Side-chain recognition between a minibinder and a DUF3617 family protein

The target was a DUF3617 family protein from Hyphomicrobiales, and the binder was a 72-residue minibinder. All structures and outcomes described here were predicted by computation, and none was measured in an experiment.

Target sequence: MSLARIGLAAGFLFSVAPVRAEEIVPLAGCYARLYDAAWLKAHPGQIVRRVTLSVTKTAVPRTPGETQPILADATLAMWSGQTSFSTVGACYWERVGLACNAALSAEERRLCKTKEDGVRDCRLSMTDSGSFALTQKPEGLLVTVRERLELLGPMDRASFLYLSPSNAENHAFLLQPVPEANCK

Starting design: SDEIFKDPEKVEKIVEKLAKVLSPEELERLEDAFEDWKEDFESGNNDPRIQHELKKLIIMFLKEHGAYDVEN

This is the structural model for those sequences.
């Protein structure tokens, strides 16, 4: 092709990184794991029987001067018994996968407070709700609890589920890619 | 359930029921979160964190004030 396309290829060499950064959300997709009865009998301390994870492009606005931009939103749902619990993490890239905070980062909290009224500006989340990591493995996507995670239950039961990273059987979940319908 | 967040009128009714028992400070927090969520919903942005924050406040206030009967 022409030299203009070679110049675009040089821009494409630069664009390979920016295009990859701009067009592709890391680990985007729907992931799930259903633990069958045999597994749960072998792991009697495990109370989570089903997990779904939806990773989508972040709805968080970019902030000038950001050192670790939010790249994705991760909606994590877990079933214990017949009750489902969920949380949403804002995710940034960290070496081998995504690091997702269910609470506002320190920078996000600072930006909320720049409006000086204090009420809405901290995103209503002044308490930490935990964090988790998404690590790509040959076998699937590993979700690992990093800081004690708070998940919200149904409104009619007004309940919470808390998972500690030290919980031996409820801190890491290996998920498989699944059709998007499984995350709805 | 989370299906209620597809209908702003139903969410508003929950907020109105809670308003009867909330302190002025609690009500301001809830109304601000509801307005943020409603604006986000109506624009089509559908930020899951905004919805999650509203849901959290609703659950916290229902639990704190013993007002679990919001769906009837």
């Amino acid at each position: 092709m022409s030299l203009a396309r070679i110049g675009l290829a040089a821009g494409f060499l630069f664009s390979v990184a920016p295009v990859r950064a701009e067009e592709i959300v890391p680990l985007a997709g729907c992931y799930a794991r259903l633990y069958d009865a045999a597994w749960l009998k072998a792991h009697p301390g495990q109370i989570v029987r089903r997990v779904t994870l939806s990773v989508t492009k972040t709805a968080v606005p970019r902030t000038p001067g950001e050192t670790q931009p939010i790249l994705a939103d991760a909606t994590l749902a877990m079933w214990s018994g017949q009750t489902s619990f969920s949380t949403v993490g804002a995710c940034y890239w960290e070496r081998v996968g995504l690091a997702c905070n269910a609470a506002l980062s320190a920078e996000e909290r600072r930006l909320c407070k720049t409006k000086e009224d204090g009420v809405r500006d901290c995103r209503l989340s002044m308490t930490d709700s935990g964090s988790f990591a998404l690590t790509q493995k040959p076998e699937g996507l590993l979700v690992t609890v990093r800081e004690r995670l708070e998940l919200l239950g149904p409104m009619d039961r007004a309940s919470f589920l808390y998972l500690s990273p030290s919980n031996a059987e409820n801190h890491a979940f290996l998920l498989q890619p699944v059709p998007e319908a499984n995350c709805k | 359930s989370d299906e209620i967040f597809k209908d702003p009128e139903k969410v508003e009714k929950i907020v109105e029921k809670l308003a009867k028992v909330l302190s002025p400070e609690e009500l301001e927090r809830l109304e601000d979160a509801f307005e943020d969520w409603k604006e986000d919903f109506e624009s089509g942005n559908n930020d899951p964190r905004i919805q999650h924050e509203l849901k959290k406040l609703i659950i916290m206030f229902l639990k704190e004030h013993g007002a679990y009967d919001v769906e009837n």

The starting design met the target mainly through its third helix. At the beginning of that helix, binder residues P48, R49 and H52 lay against the target strand around V88, and R49 formed a salt bridge with target E108. Further along, binder K55 and K56 both rested on target L152, with K56 also pairing with target E150 and hydrogen-bonding to target T127 and S129. Binder F5, I58, I59 and L62 gathered around M155 in a target loop. This design was the first baseline, and each variant was compared with the baseline of the moment.

1. Relative to the baseline, F5L weakened the predicted association with the target. In this binder loop, leucine touched target M155 just as phenylalanine had. The aromatic ring may have been a better partner for methionine, but the contacts alone did not explain the difference. F5 was kept.

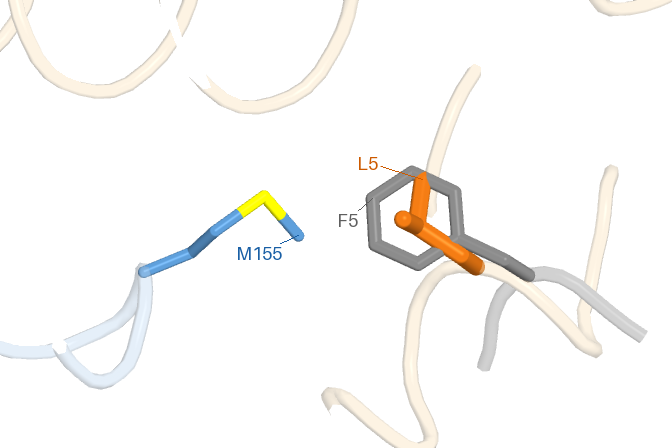
F5L beside target M155, with the old side chain in gray, the new one in orange and the target in blue. These views use one predicted model apiece and draw its polar contacts as dashes; a bond that most other predictions lack is treated as absent in the text.

2. With H52E, predicted binding went down sharply. The histidine in helix 3 had nestled against target T87, V88 and L152, whereas the variant could not be placed reliably on the target. A carboxylate was probably costly to bury on this largely nonpolar surface, and H52 stayed.

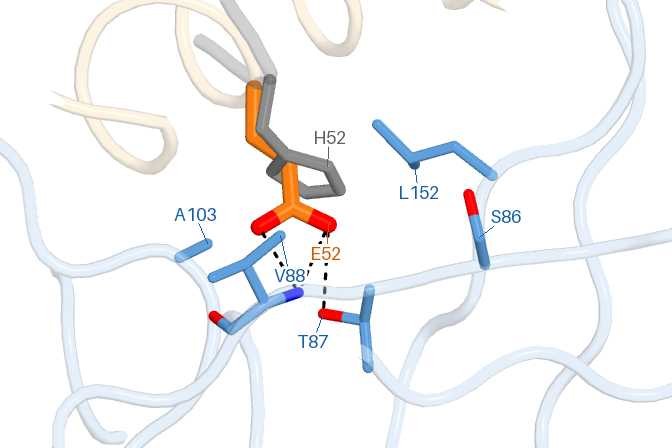
H52E with target T87, V88, A103 and L152.

3. K55L was a large loss for predicted binding. Lysine had lain across target L152 and M155, neighbours that might seem to suit leucine, yet the variant had no dependable bound arrangement. Hydrophobicity alone apparently could not replace the long, flexible, charged side chain, so K55 was retained.

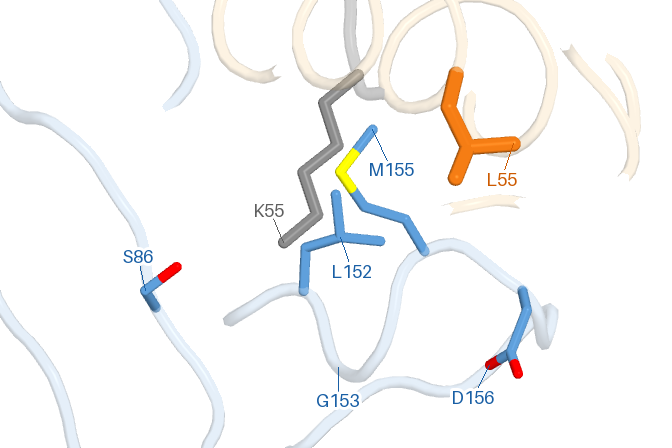
K55L with target S86, L152, G153, M155 and D156.

4. Carrying I59M, the binder was expected to attach more firmly. Methionine kept the contacts that isoleucine had made from helix 3 with target M155, A158 and F160, and also reached target L152 and G153. Binder K55 gained a hydrogen bond to the backbone of target G153. An unbranched chain probably followed this surface more closely than a β-branched one. The variant became the baseline.

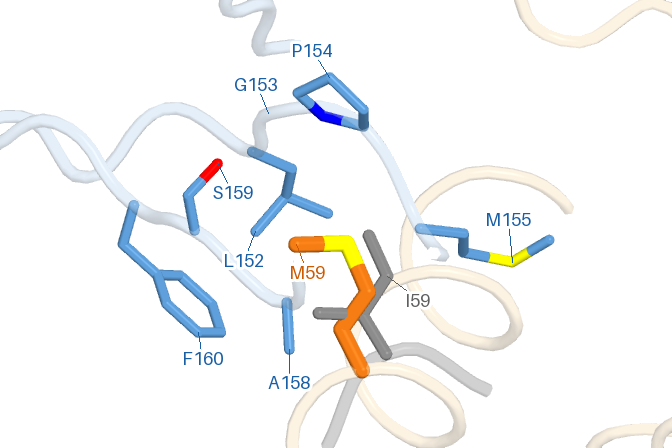
I59M among target L152, G153, M155, A158 and F160.

5. Relative to the new baseline, K55L greatly weakened the modelled association. The lysine being replaced now bonded to target G153 as well as touching target L152 and M155, and again no credible complex emerged. M59 did not compensate for the substitution, which was dropped.

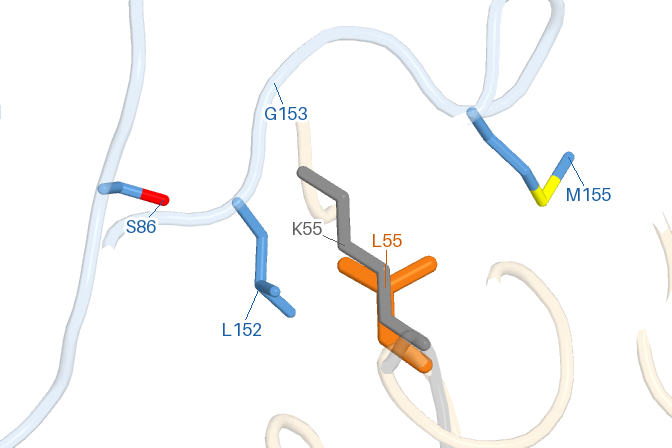
K55L with target S86, L152, G153 and M155.

6. With K55H, computed binding went down. Histidine preserved both the packing on target L152 and M155 and the bond to target G153, but the binder shifted, and its R49 replaced P48 against target D73. The local contacts did not explain the loss, although the shift suggested a different overall fit. The baseline stood.

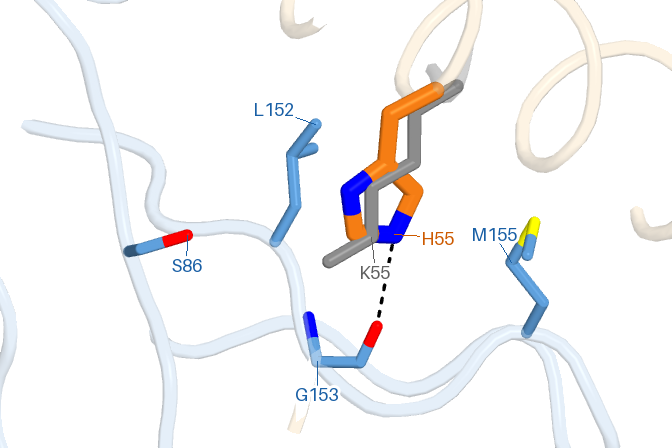
K55H near target L152, G153 and M155.

7. K55I was a loss for predicted binding. Isoleucine still touched target L152 but gave up target M155 and the hydrogen bond to target G153, as might be expected of a shorter side chain without a donor. Lysine was again retained.

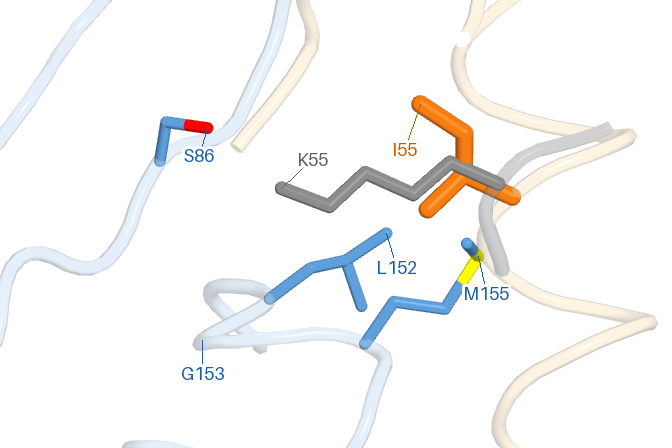
K55I alongside target S86, L152, G153 and M155.

8. Carrying K56I, the binder was predicted to attach far less firmly. From helix 3, lysine had paired with target E150, hydrogen-bonded to target S129 and leaned on target L152. With isoleucine the binder found no convincing position, plausibly because nothing here could satisfy those polar partners. K56 stayed.

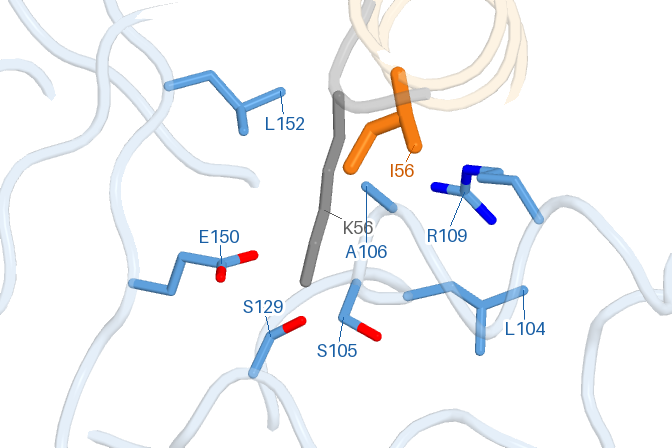
K56I with target S129, E150 and L152.

9. Relative to the baseline, R49V weakened the predicted association. In this baseline, the arginine early in helix 3 lay on target V88 and A90. Valine touched target D73 and V88 but missed A90, and the binder moved, drawing its P48 away from target D73. Valine may have been too short to span the patch, and it was not adopted.

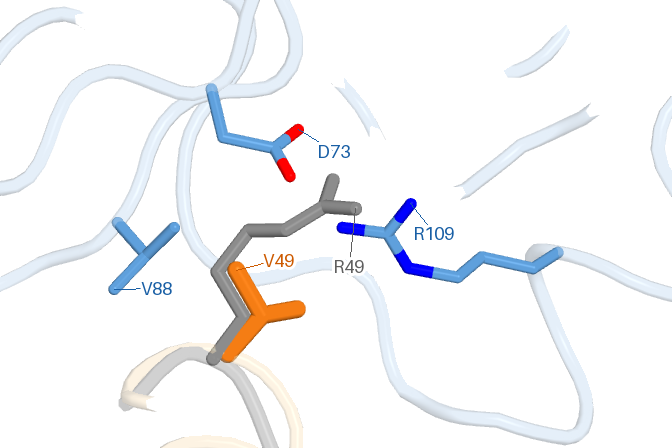
R49V with target D73, V88 and R109, the old binder superimposed on the new pose.

10. With K56W, predicted binding stayed about level. Tryptophan kept the contact with target L152, exchanged the salt bridge with target E150 for a hydrogen bond, and lost the bond to target S129. The binder shifted, bringing its E53 against target S105 and its M60 against target F160. Set beside K56I, this suggested that a neutral donor, helped by extra packing, could stand in for the charge. The baseline kept K56.

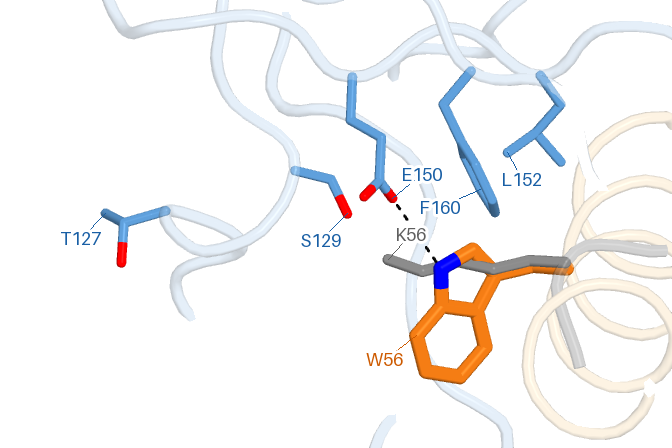
K56W among target T127, S129, E150, L152 and F160.

11. R49H was a gain for predicted binding. Histidine retained target V88 and A90, added contacts with target D73, G89 and R109, and hydrogen-bonded to D73. Binder H52 also gained a contact with target A103. The compact polar ring appeared to fill the site while offering the aspartate a partner, and H49 joined M59 in the baseline.

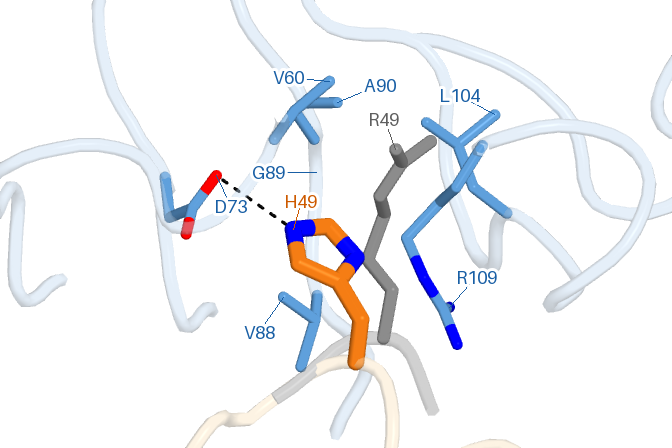
R49H with target D73, V88, G89, A90 and R109.

12. Carrying H52E on this baseline, the binder was expected to attach much less firmly. Histidine had been resting on target T87, V88, A103 and L152, and glutamate once more left the bound position uncertain. The repeat supported the inference that this patch disfavored a buried negative charge. H52 remained.

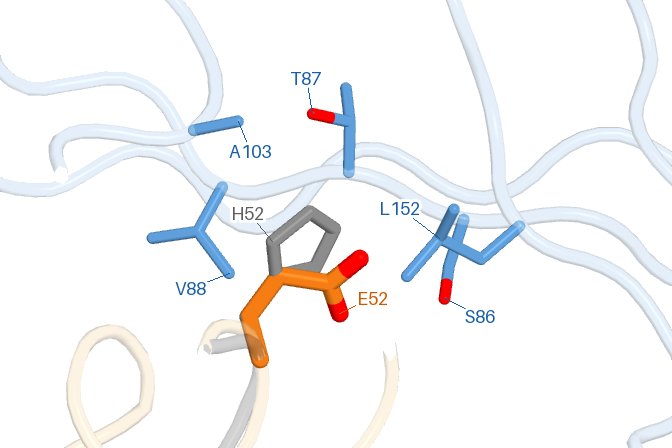
H52E with target T87, V88, A103 and L152, the variant superimposed on the earlier design's pose.

13. Relative to the baseline, H49L weakened the computed association. Leucine packed against target V88, A90 and R109 but lost target G89 and all contact with target D73, including the hydrogen bond. A new salt bridge from binder K56 to target D128 and a contact between binder K63 and target F160 apparently did not make up for this. H49 was kept.

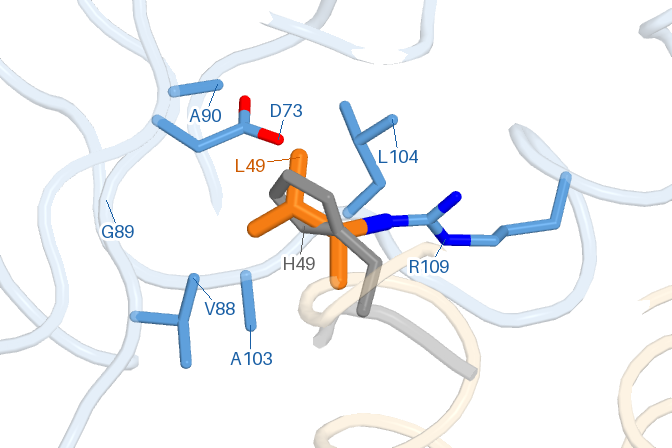
H49L near target D73, V88, G89, A90 and R109.

14. With L62V, modelled binding was essentially unchanged. The leucine, late in helix 3, had only grazed target M155 in this baseline, and valine touched target A158 instead. The position seemed peripheral enough to accept either aliphatic side chain, and L62 was left in place.

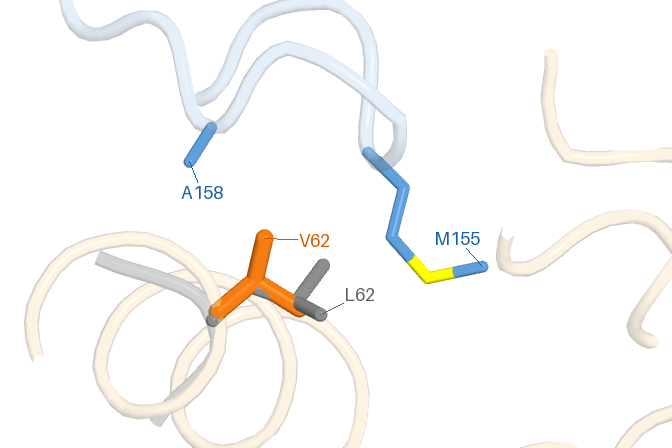
L62V beside target M155 and A158.

15. H49W was a loss for predicted binding. Tryptophan kept the hydrogen bond to target D73 and the packing on target V88, G89 and A90, and it reached target V60 and A103 while losing target R109. The contacts gave no clear reason for the result, though the larger ring may have fitted less comfortably. Histidine stayed.

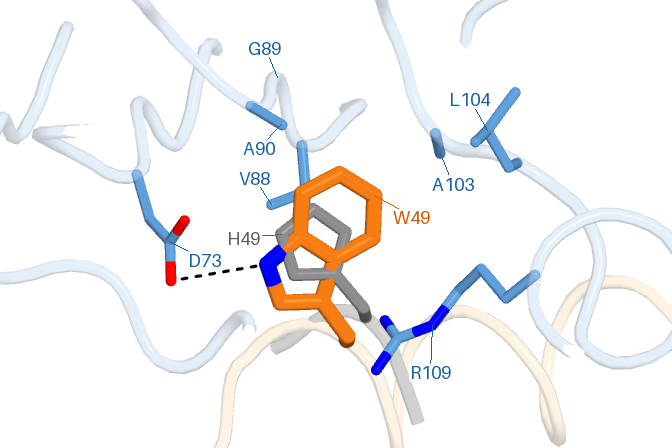
H49W among target D73, V88, A90, A103 and R109.

16. Carrying H52W, the binder was predicted to attach less firmly. Tryptophan touched the same target residues, T87, V88, A103 and L152, and added a hydrogen bond to the backbone of target S86. The loss was therefore not evident from the contacts, and crowding was only a possible cause. The substitution was discarded.

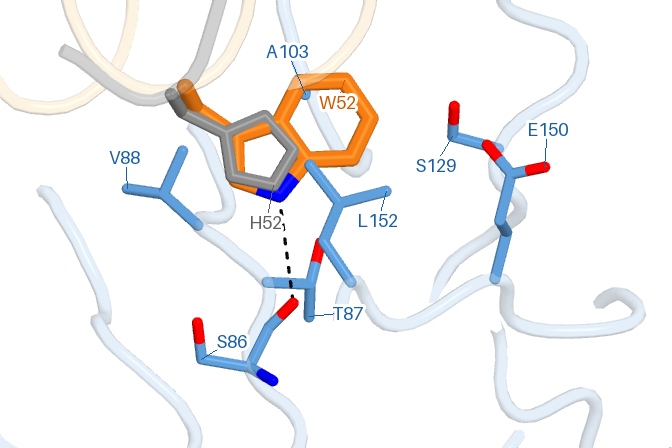
H52W with target S86, T87, V88, A103 and L152.

17. Relative to the baseline, K55S weakened the predicted association. Serine merely brushed target L152 and M155 and made no bond to target G153, presumably for lack of reach. K55 was retained.

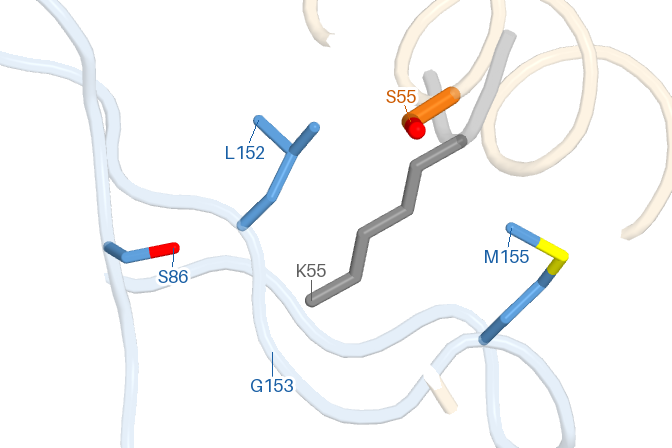
K55S near target L152, G153 and M155.

18. With E71L, predicted binding went up. In the binder's C-terminal loop, glutamate had touched target M155 and D156, placing two negative charges close together. Leucine kept both contacts, and binder Y68 gained one with target D156. Relief of charge repulsion, together with a nonpolar neighbour for the methionine, was the likely explanation. The substitution was carried forward.

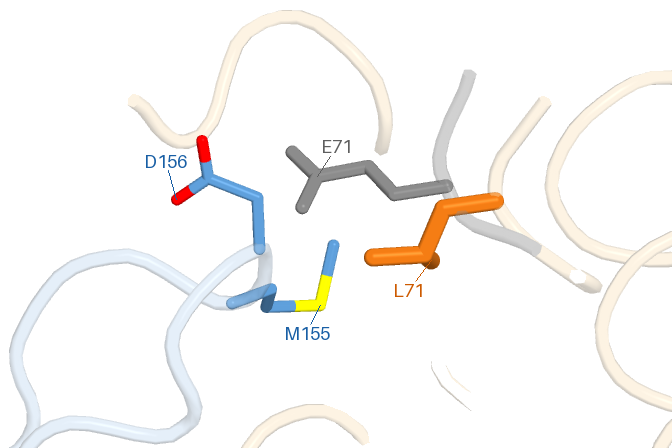
E71L beside target M155 and D156.

The best design overall combined R49H, I59M and E71L. Its predicted binding was far better than that of the starting design, and its interface was modelled with confidence.

Final design: SDEIFKDPEKVEKIVEKLAKVLSPEELERLEDAFEDWKEDFESGNNDPHIQHELKKLIMMFLKEHGAYDVLN

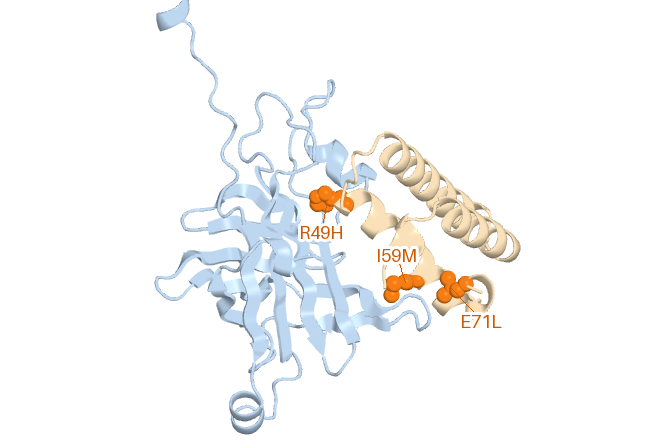
The whole final complex, with the target in pale blue, the binder in pale orange and the side chains that differ from the start as orange spheres.

Against this target, the predictions favored a helix whose positions 49, 52, 55, 56 and 59 carried the interface. Histidine did best at binder position 49, where it combined moderate size with a hydrogen bond to target D73. It was also preferred at position 52, over target V88 and L152. Tryptophan was disfavored at both sites, as were the aliphatic side chains tried at 49 and, most strongly, glutamate at 52.

Binder position 55 favored lysine, lying across target L152 and M155 and bonding to the backbone of target G153. Every replacement tried fared worse, although the contacts did not reveal why leucine was especially costly. Position 56 appeared to need a donor for target E150, accepting lysine or tryptophan but not isoleucine. Around target M155, the predictions favored flexible methionine at binder position 59 and phenylalanine at position 5, and they tolerated leucine or valine at position 62. At position 71 they favored nonpolar leucine, which avoided placing a negative charge beside target D156.